# Designing an antibody against a class I methyltransferase

The target is a class I SAM-dependent methyltransferase from Chloroflexota, possibly a single domain of it. The binding site spans several strands, nearby loops and part of a helix.

Target sequence: MVHALSEARRALRPGGRLIDLRPTMRNRRVELDLAGATLFLGEIDSSCTFSDHVAANASLDAALAAGDIRLEHKTAFAYVTDLDSLADLREFEAGFRRSVMPESIYEQIRLLTADETEDFLIRVRREIMIARYRRMPDTVLTESQ

Starting antibody Fv: VH: QVQLQQSRAELARPGASVKMSCKASGYTGKSFFIQWVKQRPGQALEWIGYIISRPDFIKNNQKFKDKATLTADKSSSTAYMQLSSLTSDDSAVYYCARNRSYRDYWGQGTTLTVSS VL: DIVLTQSPAILSVTPGDSVSLSCRASQSVSFELHWYQQRSHESPRLLITYANERASGIPSRFSGNGSGTDFTLNINSVETEDFGMYFCQQNDSDSSTFGGGTKLEIK

Predicted structure:
């Protein structure tokens, strides 16, 4: 991350923009819509990815402190994935690289839907951060000499 | 369409137990979901827990684990909450509610007064 | 437990004013923040879910924004039926909690 950010900054002209778009360090939340209720079932454990986020944040903080970039805008939004079945949730889990789906989520869905033929919806909610930065001119330090 | 009718006000002595009800009408689903909320006079709302009948699945606020017992009877579309070992702190209005995607339904509340 | 601090406790306004009510969480609740209205002697009513989504049948003068720890309920051009209590609720933890409320009253 630190190396990749250094390469991006070096490639930008003064006044250029850098967009940082990635999940936050919040675990994804799994919900069940059933019988007119939305039930929180648990979180997908993505804690193994958090060191990468810490490194990226530290690199951005250093660039901000050095005056190399300026933060123009930062916000968050929710990204929602709808799944219609346990089979779809298993297929969704199959795409994980470093995240862990707790077995208790599957157990709760099986229990809650075992005796019902009503439609249900599994929702996975993810917090996404987006930030926009501006590359700053390099002239200040040379003037001090 | 869905209406929640709660049982009448209760007056109880310290140390007693009371059981209040929440009957759903206009309910056509196979699962029966009701949550319970406490509100002391002039105070904020407190979440007690919820029950889903069939299968019987209960989640309680840990604060109320030993105070409130949630049950339901799906055949009569009625949820129950029993409050035990009553103290004056249990004097409050108790609401039942059912949330459906971007819509909620609330009972009218049951007032419990605990006095010596 | 996640503590929700609402401010101001009391907000006195004239019908037609536009107002903002604040809810601050003791730790991030992401978008798991909901707003309720409770008129005097009535049951609560859901206004805003997931921080910024209006509940069914709620007039467009109500809106919500924020995420994480800082949330705002906006009421554009307050009407006489809007006076009463407003509560925020978080559903991020295993036990849901509510804020202490803001009373919106006529000046």
């Amino acid at each position: 991350m630190v190396h990749a950010l250094s390469e991006a900054r070096r490639a930008l002209r003064p006044g250029g923009r850098l967009i940082d778009l990635r999940p936050t360090m919040r675990n994804r939340r799994v919900e069940l819509d059933l019988a007119g209720a939305t039930l929180f079932l648990g979180e997908i454990d993505s804690s193994c990815t958090f060191s990468d986020h810490v490194a990226a944040n530290a690199s951005l903080d250093a660039a901000l402190a050095a005056g190399d970039i300026r933060l123009e805008h930062k916000t968050a939004f929710a990204y929602v994935t709808d799944l219609d079945s346990l089979a779809d949730l298993r297929e969704f889990e199959a795409g994980f690289r470093r995240s862990v789906m707790p077995e208790s989520i599957y157990e709760q869905i099986r229990l809650l839907t075992a005796d019902e033929t009503e439609d249900f919806l599994i929702r996975v909610r993810r917090e996404i951060m987006i930030a926009r930065y501006r590359r700053m001119p390099d002239t200040v330090l040379t003037e001090s000499q | 369409q869905v209406q929640l009718q709660q049982s009448r006000a209760e007056l109880a002595r310290p140390g007693a137990s009371v059981k209040m009800s929440c009957k759903a009408s206009g309910y056509t689903g196979k699962s029966f979901f009701i949550q319970w909320v406490k509100q002391r006079p002039g105070q904020a709302l407190e979440w007690i827990g919820y029950i889903i009948s069939r299968p019987d699945f209960i989640k309680n606020n840990q604060k109320f684990k030993d105070k409130a017992t949630l049950t339901a009877d799906k055949s009569s579309s009625t949820a129950y909450m029993q409050l035990s070992s009553l103290t004056s702190d249990d004097s409050a209005v108790y609401y039942c509610a059912r949330n459906r995607s971007y819509r909620d339904y609330w009972g009218q509340g049951t007032t419990l007064t605990v006095s010596s | 437990d996640i503590v929700l601090t609402q401010s101001p406790a009391i907000l006195s306004v004239t019908p037609g004013d536009s107002v903002s009510l604040s809810c601050r969480a003791s730790q991030s609740v992401s978008f798991e923040l909901h707003w309720y209205q409770q008129r005097s002697h009535e049951s609560p009513r859901l206004l805003i879910t997931y921080a910024n989504e209006r509940a069914s049948g709620i007039p467009s003068r109500f809106s919500g924004n924020g995420s994480g720890t800082d949330f705002t309920l906006n009421i554009n051009s307050v009407e006489t039926e809007d006076f009463g209590m407003y509560f925020c609720q978080q559903n991020d933890s295993d036990s849901s909690t509510f804020g202490g409320g803001t009373k919106l009253e006529i000046k």

All structures and outcomes here are computed, not measured in an assay. Antibody residues are numbered sequentially along each chain. Each variant is made from, and compared with, the best design so far, called the template.

## Heavy-chain S31K

Problem: Heavy-chain Ser31 hydrogen-bonds to target Glu116. Is there any binding benefit from S31K?

Solution: Yes, a predicted benefit, so this becomes the template. Lysine forms a salt bridge with target Asp115, lies against Leu34 and Glu118, and makes a backbone hydrogen bond with Glu118. A long, positive side chain probably suits this acidic loop.

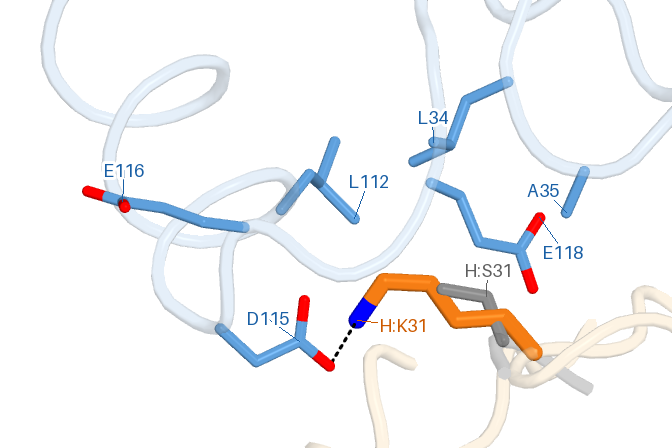
Heavy-chain S31K (old side chain gray, new orange) with target Leu34, Asp115, Glu116 and Glu118 (blue). Each close-up shows one of several predicted models, with close polar atoms joined by dashes; a bond that most other predictions lack is treated as absent in the text.

## Light-chain Y50F

Problem: Light-chain Tyr50 hydrogen-bonds to target Glu31 and rests on Arg125. Does Y50F leave binding unchanged?

Solution: No, predicted binding falls sharply. The ring still meets Arg125, but the bond to Glu31 goes with the hydroxyl, the likely cause.

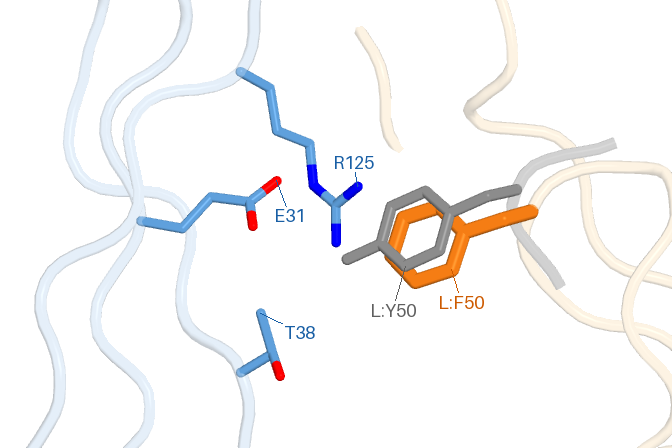
Light-chain Y50F with target Glu31 and Arg125.

## Heavy-chain K59W, light-chain S28E and Y50H

Problem: Heavy-chain Lys59 grazes target Phe40, light-chain Ser28 makes a backbone hydrogen bond with target Arg26, and light-chain Tyr50 engages target Glu31 and Arg125. With K59W, S28E and Y50H, does the antibody become less sticky?

Solution: Yes, it is modelled as less sticky. Trp59 finds no lasting contact, while Glu28 and His50 preserve their predecessors' interactions. The contacts leave the decline unexplained.

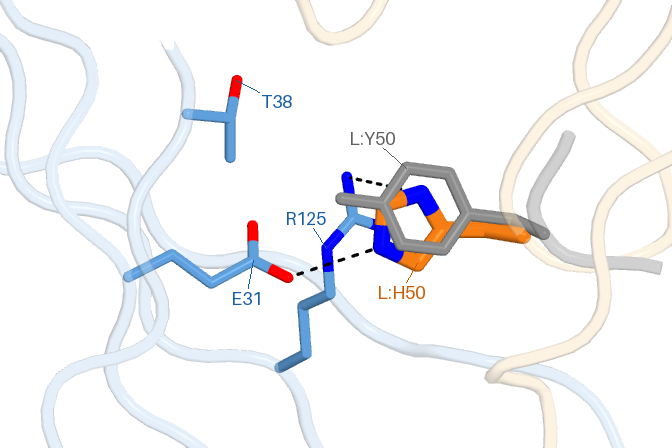
Light-chain Y50H with target Glu31 and Arg125.

## Heavy-chain R100Y

Problem: Heavy-chain Arg100 sits against target Gly36. How does R100Y look for binding?

Solution: Poor; predicted binding deteriorates. Tyrosine still touches Gly36, and heavy-chain Ser101 gains a backbone hydrogen bond there. However, light-chain Tyr50 loses its bond to target Glu31, which may outweigh that gain.

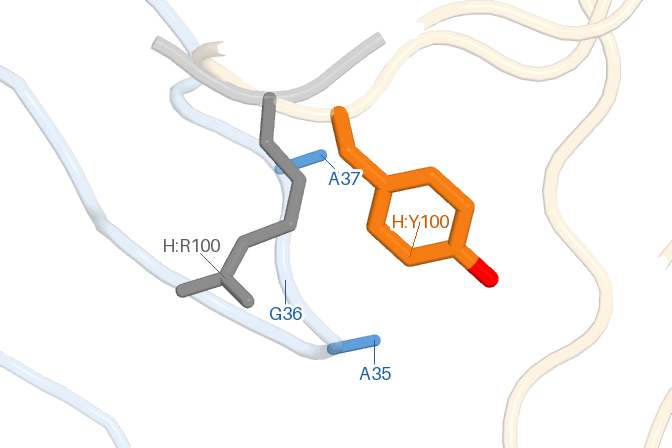
Heavy-chain R100Y with target Ala35, Gly36 and Ala37.

## Light-chain D94F

Problem: Light-chain Asp94 only brushes target Phe40. Does D94F leave binding better or worse than the template's?

Solution: Far worse, by prediction. No reliable bound arrangement emerges, so contacts cannot show why.

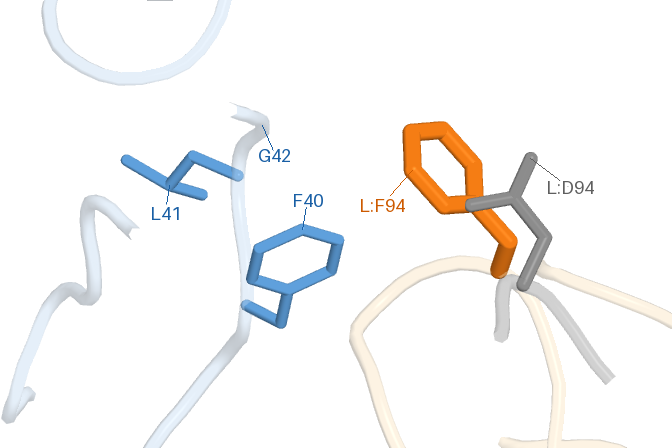
Light-chain D94F, overlaid on the template's pose, with target Phe40, Leu41 and Gly42.

## Heavy-chain F57Y

Problem: Heavy-chain Phe57 covers target Leu111 and Leu112. Does F57Y bring any benefit?

Solution: No predicted benefit, no harm, and the template stays. Tyrosine keeps both leucine contacts and adds a hydrogen bond to target Gln108, which may merely replace bonds to water.

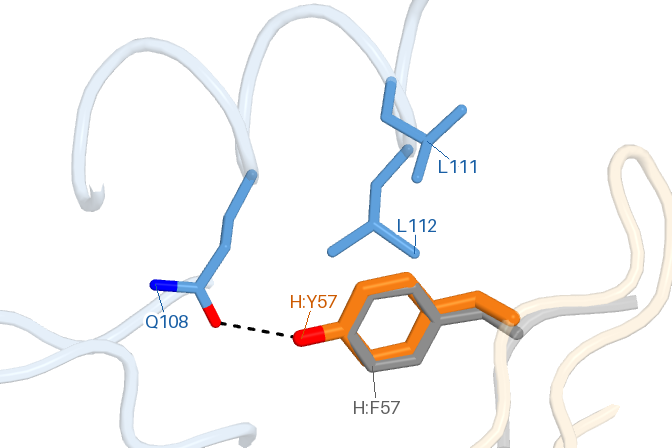
Heavy-chain F57Y with target Gln108, Leu111 and Leu112.

## Heavy-chain P55L and F57M, light-chain D92W

Problem: Heavy-chain Pro55 touches target Leu111, and heavy-chain Phe57 touches Leu111 and Leu112. Light-chain Asp92 forms salt bridges with target Arg26 and Arg29. Is binding unchanged by P55L, F57M and D92W?

Solution: No, computed binding drops steeply, and the antibody's placement becomes uncertain. Losing the salt bridges is a plausible cause, but no mutation is tested alone.

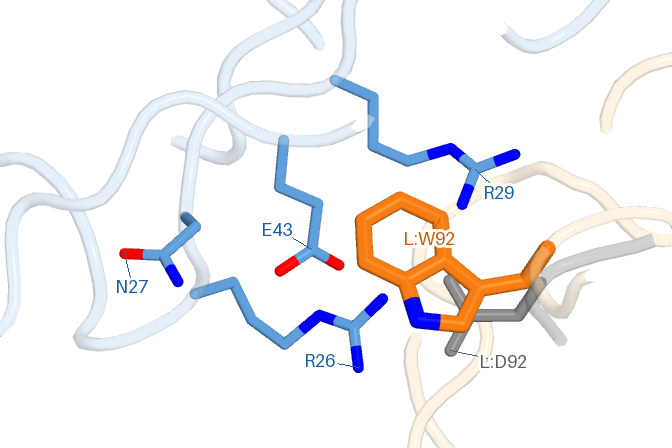
Light-chain D92W, overlaid on the template's pose, with target Arg26, Arg29 and Glu43.

## Light-chain Y50S

Problem: Light-chain Tyr50 bonds to target Glu31 and leans on Arg125. Does Y50S make the antibody less sticky?

Solution: Yes, much less sticky in the prediction. Serine holds neither contact, and new heavy-chain contacts with target Gln108 and Leu112 do not compensate. Together with Y50F, this suggests the position needs both reach and a hydrogen-bonding group.

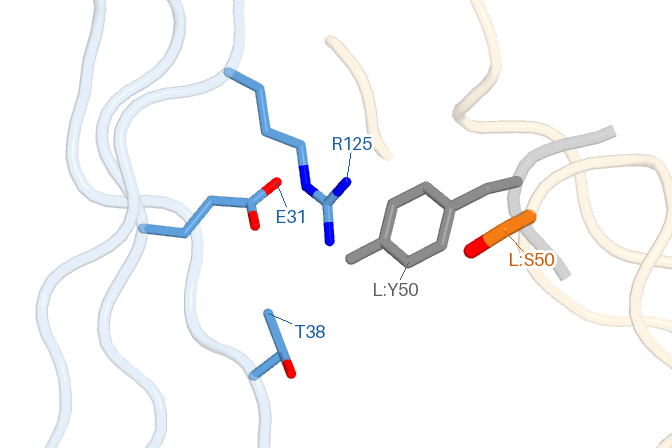
Light-chain Y50S with target Glu31 and Arg125.

## Light-chain S30D

Problem: Light-chain Ser30 touches target Arg26 and hydrogen-bonds to Glu127. What is the outlook for S30D?

Solution: Very poor; predicted binding deteriorates greatly, with no dependable pose. Aspartate probably repels Glu127 where serine could donate a hydrogen bond.

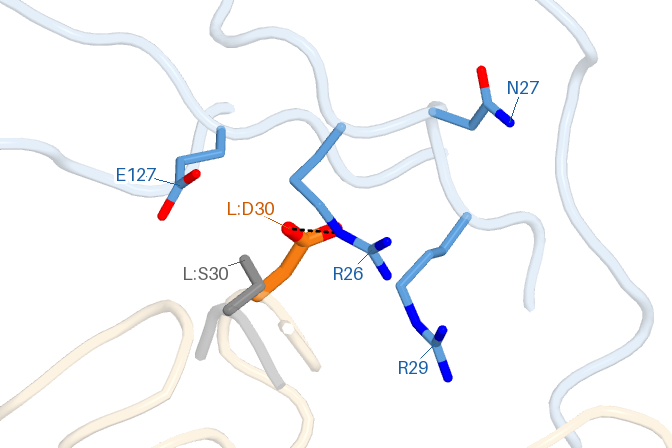
Light-chain S30D with target Arg26, Arg29 and Glu127.

## Heavy-chain I52V

Problem: Heavy-chain Ile52 rests on target Leu39. Does the I52V variant bind better or worse than the template?

Solution: Better, as modelled, making it the new template. Valine touches both Leu39 and Leu112 of the target, and heavy-chain Phe57 now reaches target Gln108. The smaller side chain may let the loop settle closer to the helix.

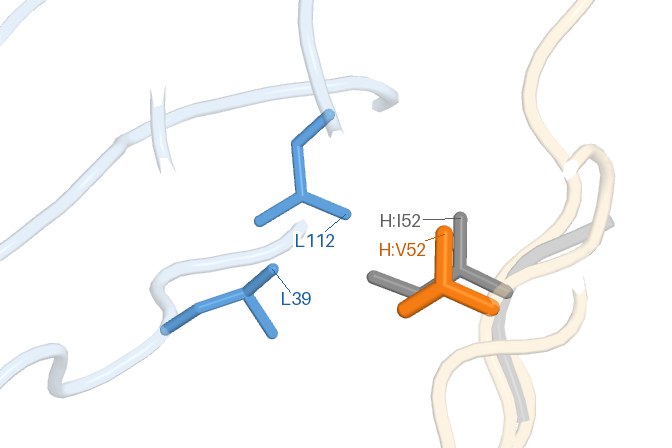
Heavy-chain I52V with target Leu39 and Leu112.

## Heavy-chain G29E and S101T, light-chain F31Y

Problem: Heavy-chain Gly29 skims target Glu118, and heavy-chain Ser101 hydrogen-bonds to target Thr38 and Arg123. Light-chain Phe31 lies across target Ala76, Phe77, Ala78 and Glu127. Any benefit from G29E, S101T and F31Y?

Solution: None; the set is a large predicted liability. Glu29 grazes target Ala35, Thr101 bonds to the Gly36 backbone instead, and Tyr31 trades its packing for a bond to the Ala76 backbone. Light-chain Tyr50 also loses its bond to target Glu31. Any of these changes could contribute.

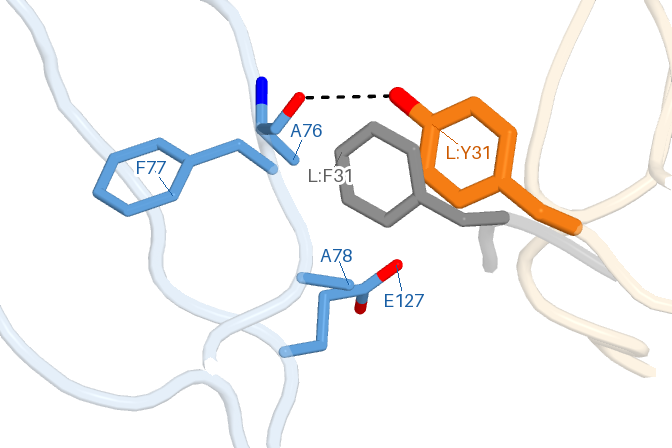
Light-chain F31Y with target Ala76, Phe77, Ala78 and Glu127.

## Light-chain S28H, S30D and D92E

Problem: Light-chain Ser28, Ser30 and Asp92 all contact target Arg26; Ser30 also bonds to target Glu127, and Asp92 to Arg29. Do S28H, S30D and D92E leave binding unchanged?

Solution: No, expected binding plunges, and no trustworthy pose remains. S30D does the same alone on an earlier template, so this says little about the other mutations.

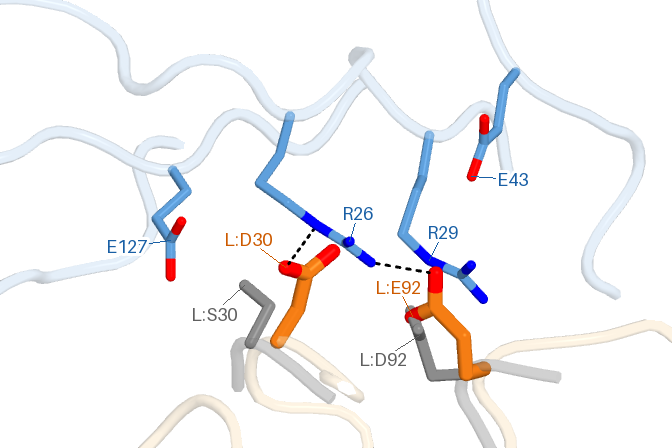
Light-chain D92E and S30D with target Arg26, Arg29, Glu43 and Glu127.

## Heavy-chain G29N, P55V and R98E

Problem: Heavy-chain Gly29 grazes target Glu118, Pro55 meets target Leu111, and Arg98 hydrogen-bonds to the target's Ala35 backbone. With G29N, P55V and R98E, is the antibody less sticky?

Solution: Yes, far less sticky by computation. Asn29 packs against Ala35, but Val55 and Glu98 make only glancing contact. The antibody shifts, and light-chain Ser28 and Ser30 release target Arg26. Glutamate cannot donate arginine's hydrogen bond, which may be part of the cause.

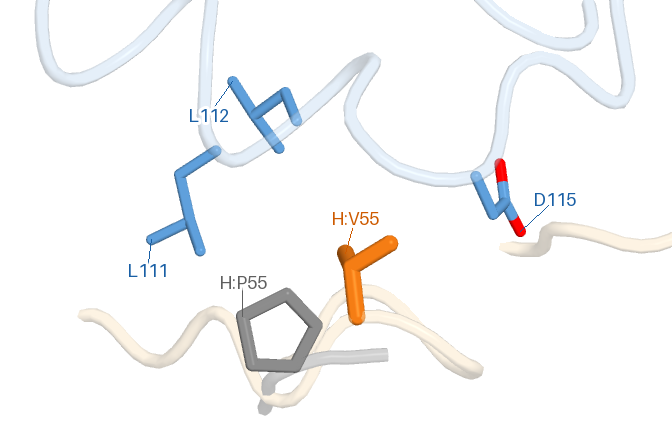
Heavy-chain P55V with target Leu111, Leu112 and Asp115.

## Heavy-chain F57I

Problem: Heavy-chain Phe57 now touches target Gln108, Leu111 and Leu112. How does F57I look?

Solution: Promising; predicted binding improves, and the template takes it up. Isoleucine contacts only Leu112, which heavy-chain Lys31 now reaches and heavy-chain Val52 leaves. A compact, branched side chain may fit the helix better than a ring.

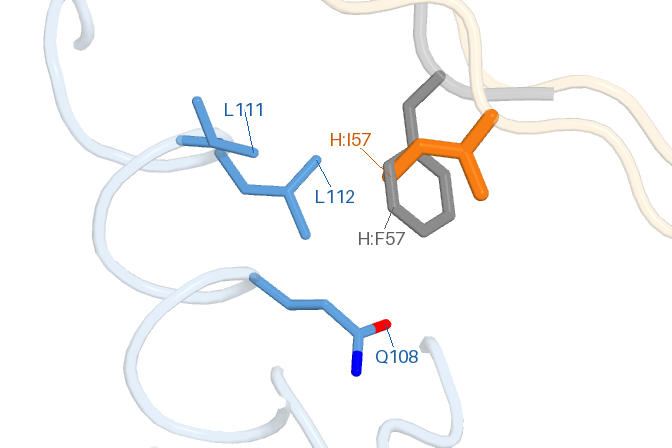
Heavy-chain F57I with target Gln108, Leu111 and Leu112.

## Heavy-chain R100P and R103P, light-chain E32Q

Problem: Heavy-chain Arg100 now just brushes target Ala37, and heavy-chain Arg103 has no persistent contact. Light-chain Glu32 forms a salt bridge with target Arg29 but sits near the like-charged target Glu31. Do R100P, R103P and E32Q leave binding better or worse?

Solution: Better, in the prediction, and all are kept. Pro100 packs against target Leu39, Pro103 makes no steady contact, and Gln32 stays against Arg29 without the salt bridge. Heavy-chain Phe33 and Asn99 gain contacts with target Ala35 and Ala37, while heavy-chain Arg98 switches its bond to target Gly36. Loop stiffening and relief of charge repulsion may both help, but their effects cannot be separated.

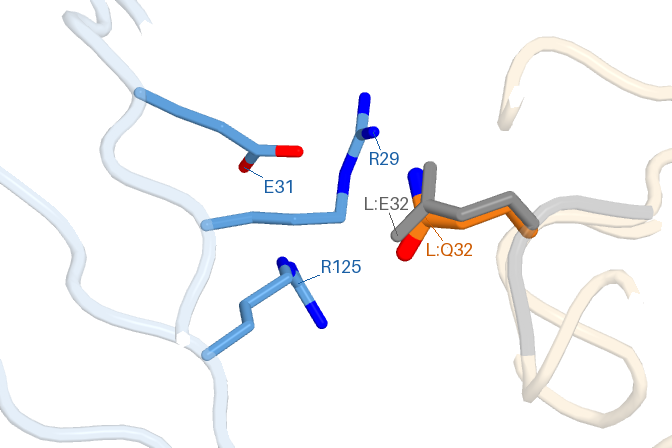
Light-chain E32Q with target Arg29, Glu31 and Arg125.

## The resulting design

The best design carries heavy-chain S31K, I52V, F57I, R100P and R103P, plus light-chain E32Q. It is predicted to bind far better than the starting antibody, with a confidently modelled interface.

Final sequence: VH: QVQLQQSRAELARPGASVKMSCKASGYTGKKFFIQWVKQRPGQALEWIGYIVSRPDIIKNNQKFKDKATLTADKSSSTAYMQLSSLTSDDSAVYYCARNPSYPDYWGQGTTLTVSS VL: DIVLTQSPAILSVTPGDSVSLSCRASQSVSFQLHWYQQRSHESPRLLITYANERASGIPSRFSGNGSGTDFTLNINSVETEDFGMYFCQQNDSDSSTFGGGTKLEIK

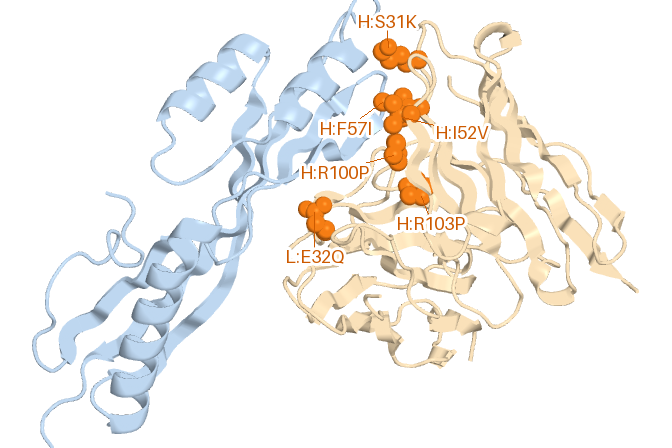
The final complex, with the target pale blue, the antibody pale orange and mutated side chains as orange spheres.

## What this target wants

On the light chain, the predictions favor polar partners for the target's charged residues: Tyr50 for target Glu31 and Arg125, small neutral Ser30 for target Glu127, and acidic Asp92 for target Arg26 and Arg29. Light-chain Phe31 covers the target's Ala76–Ala78 strand. The case for Asp92 and Phe31 rests on contacts and combined mutations only.

On the heavy chain, they favor compact hydrophobic residues at 52 and 57, near target Leu39 and Leu112. They also favor lysine at 31, which ends up against target Leu34 and Leu112 rather than in its initial salt bridge. Heavy-chain residues 98–102 grip target Gly36–Leu39 through packing and hydrogen bonds, largely to the backbone.

The predictions argue against phenylalanine or serine at light-chain 50, aspartate at light-chain 30, phenylalanine at light-chain 94 and tyrosine at heavy-chain 100.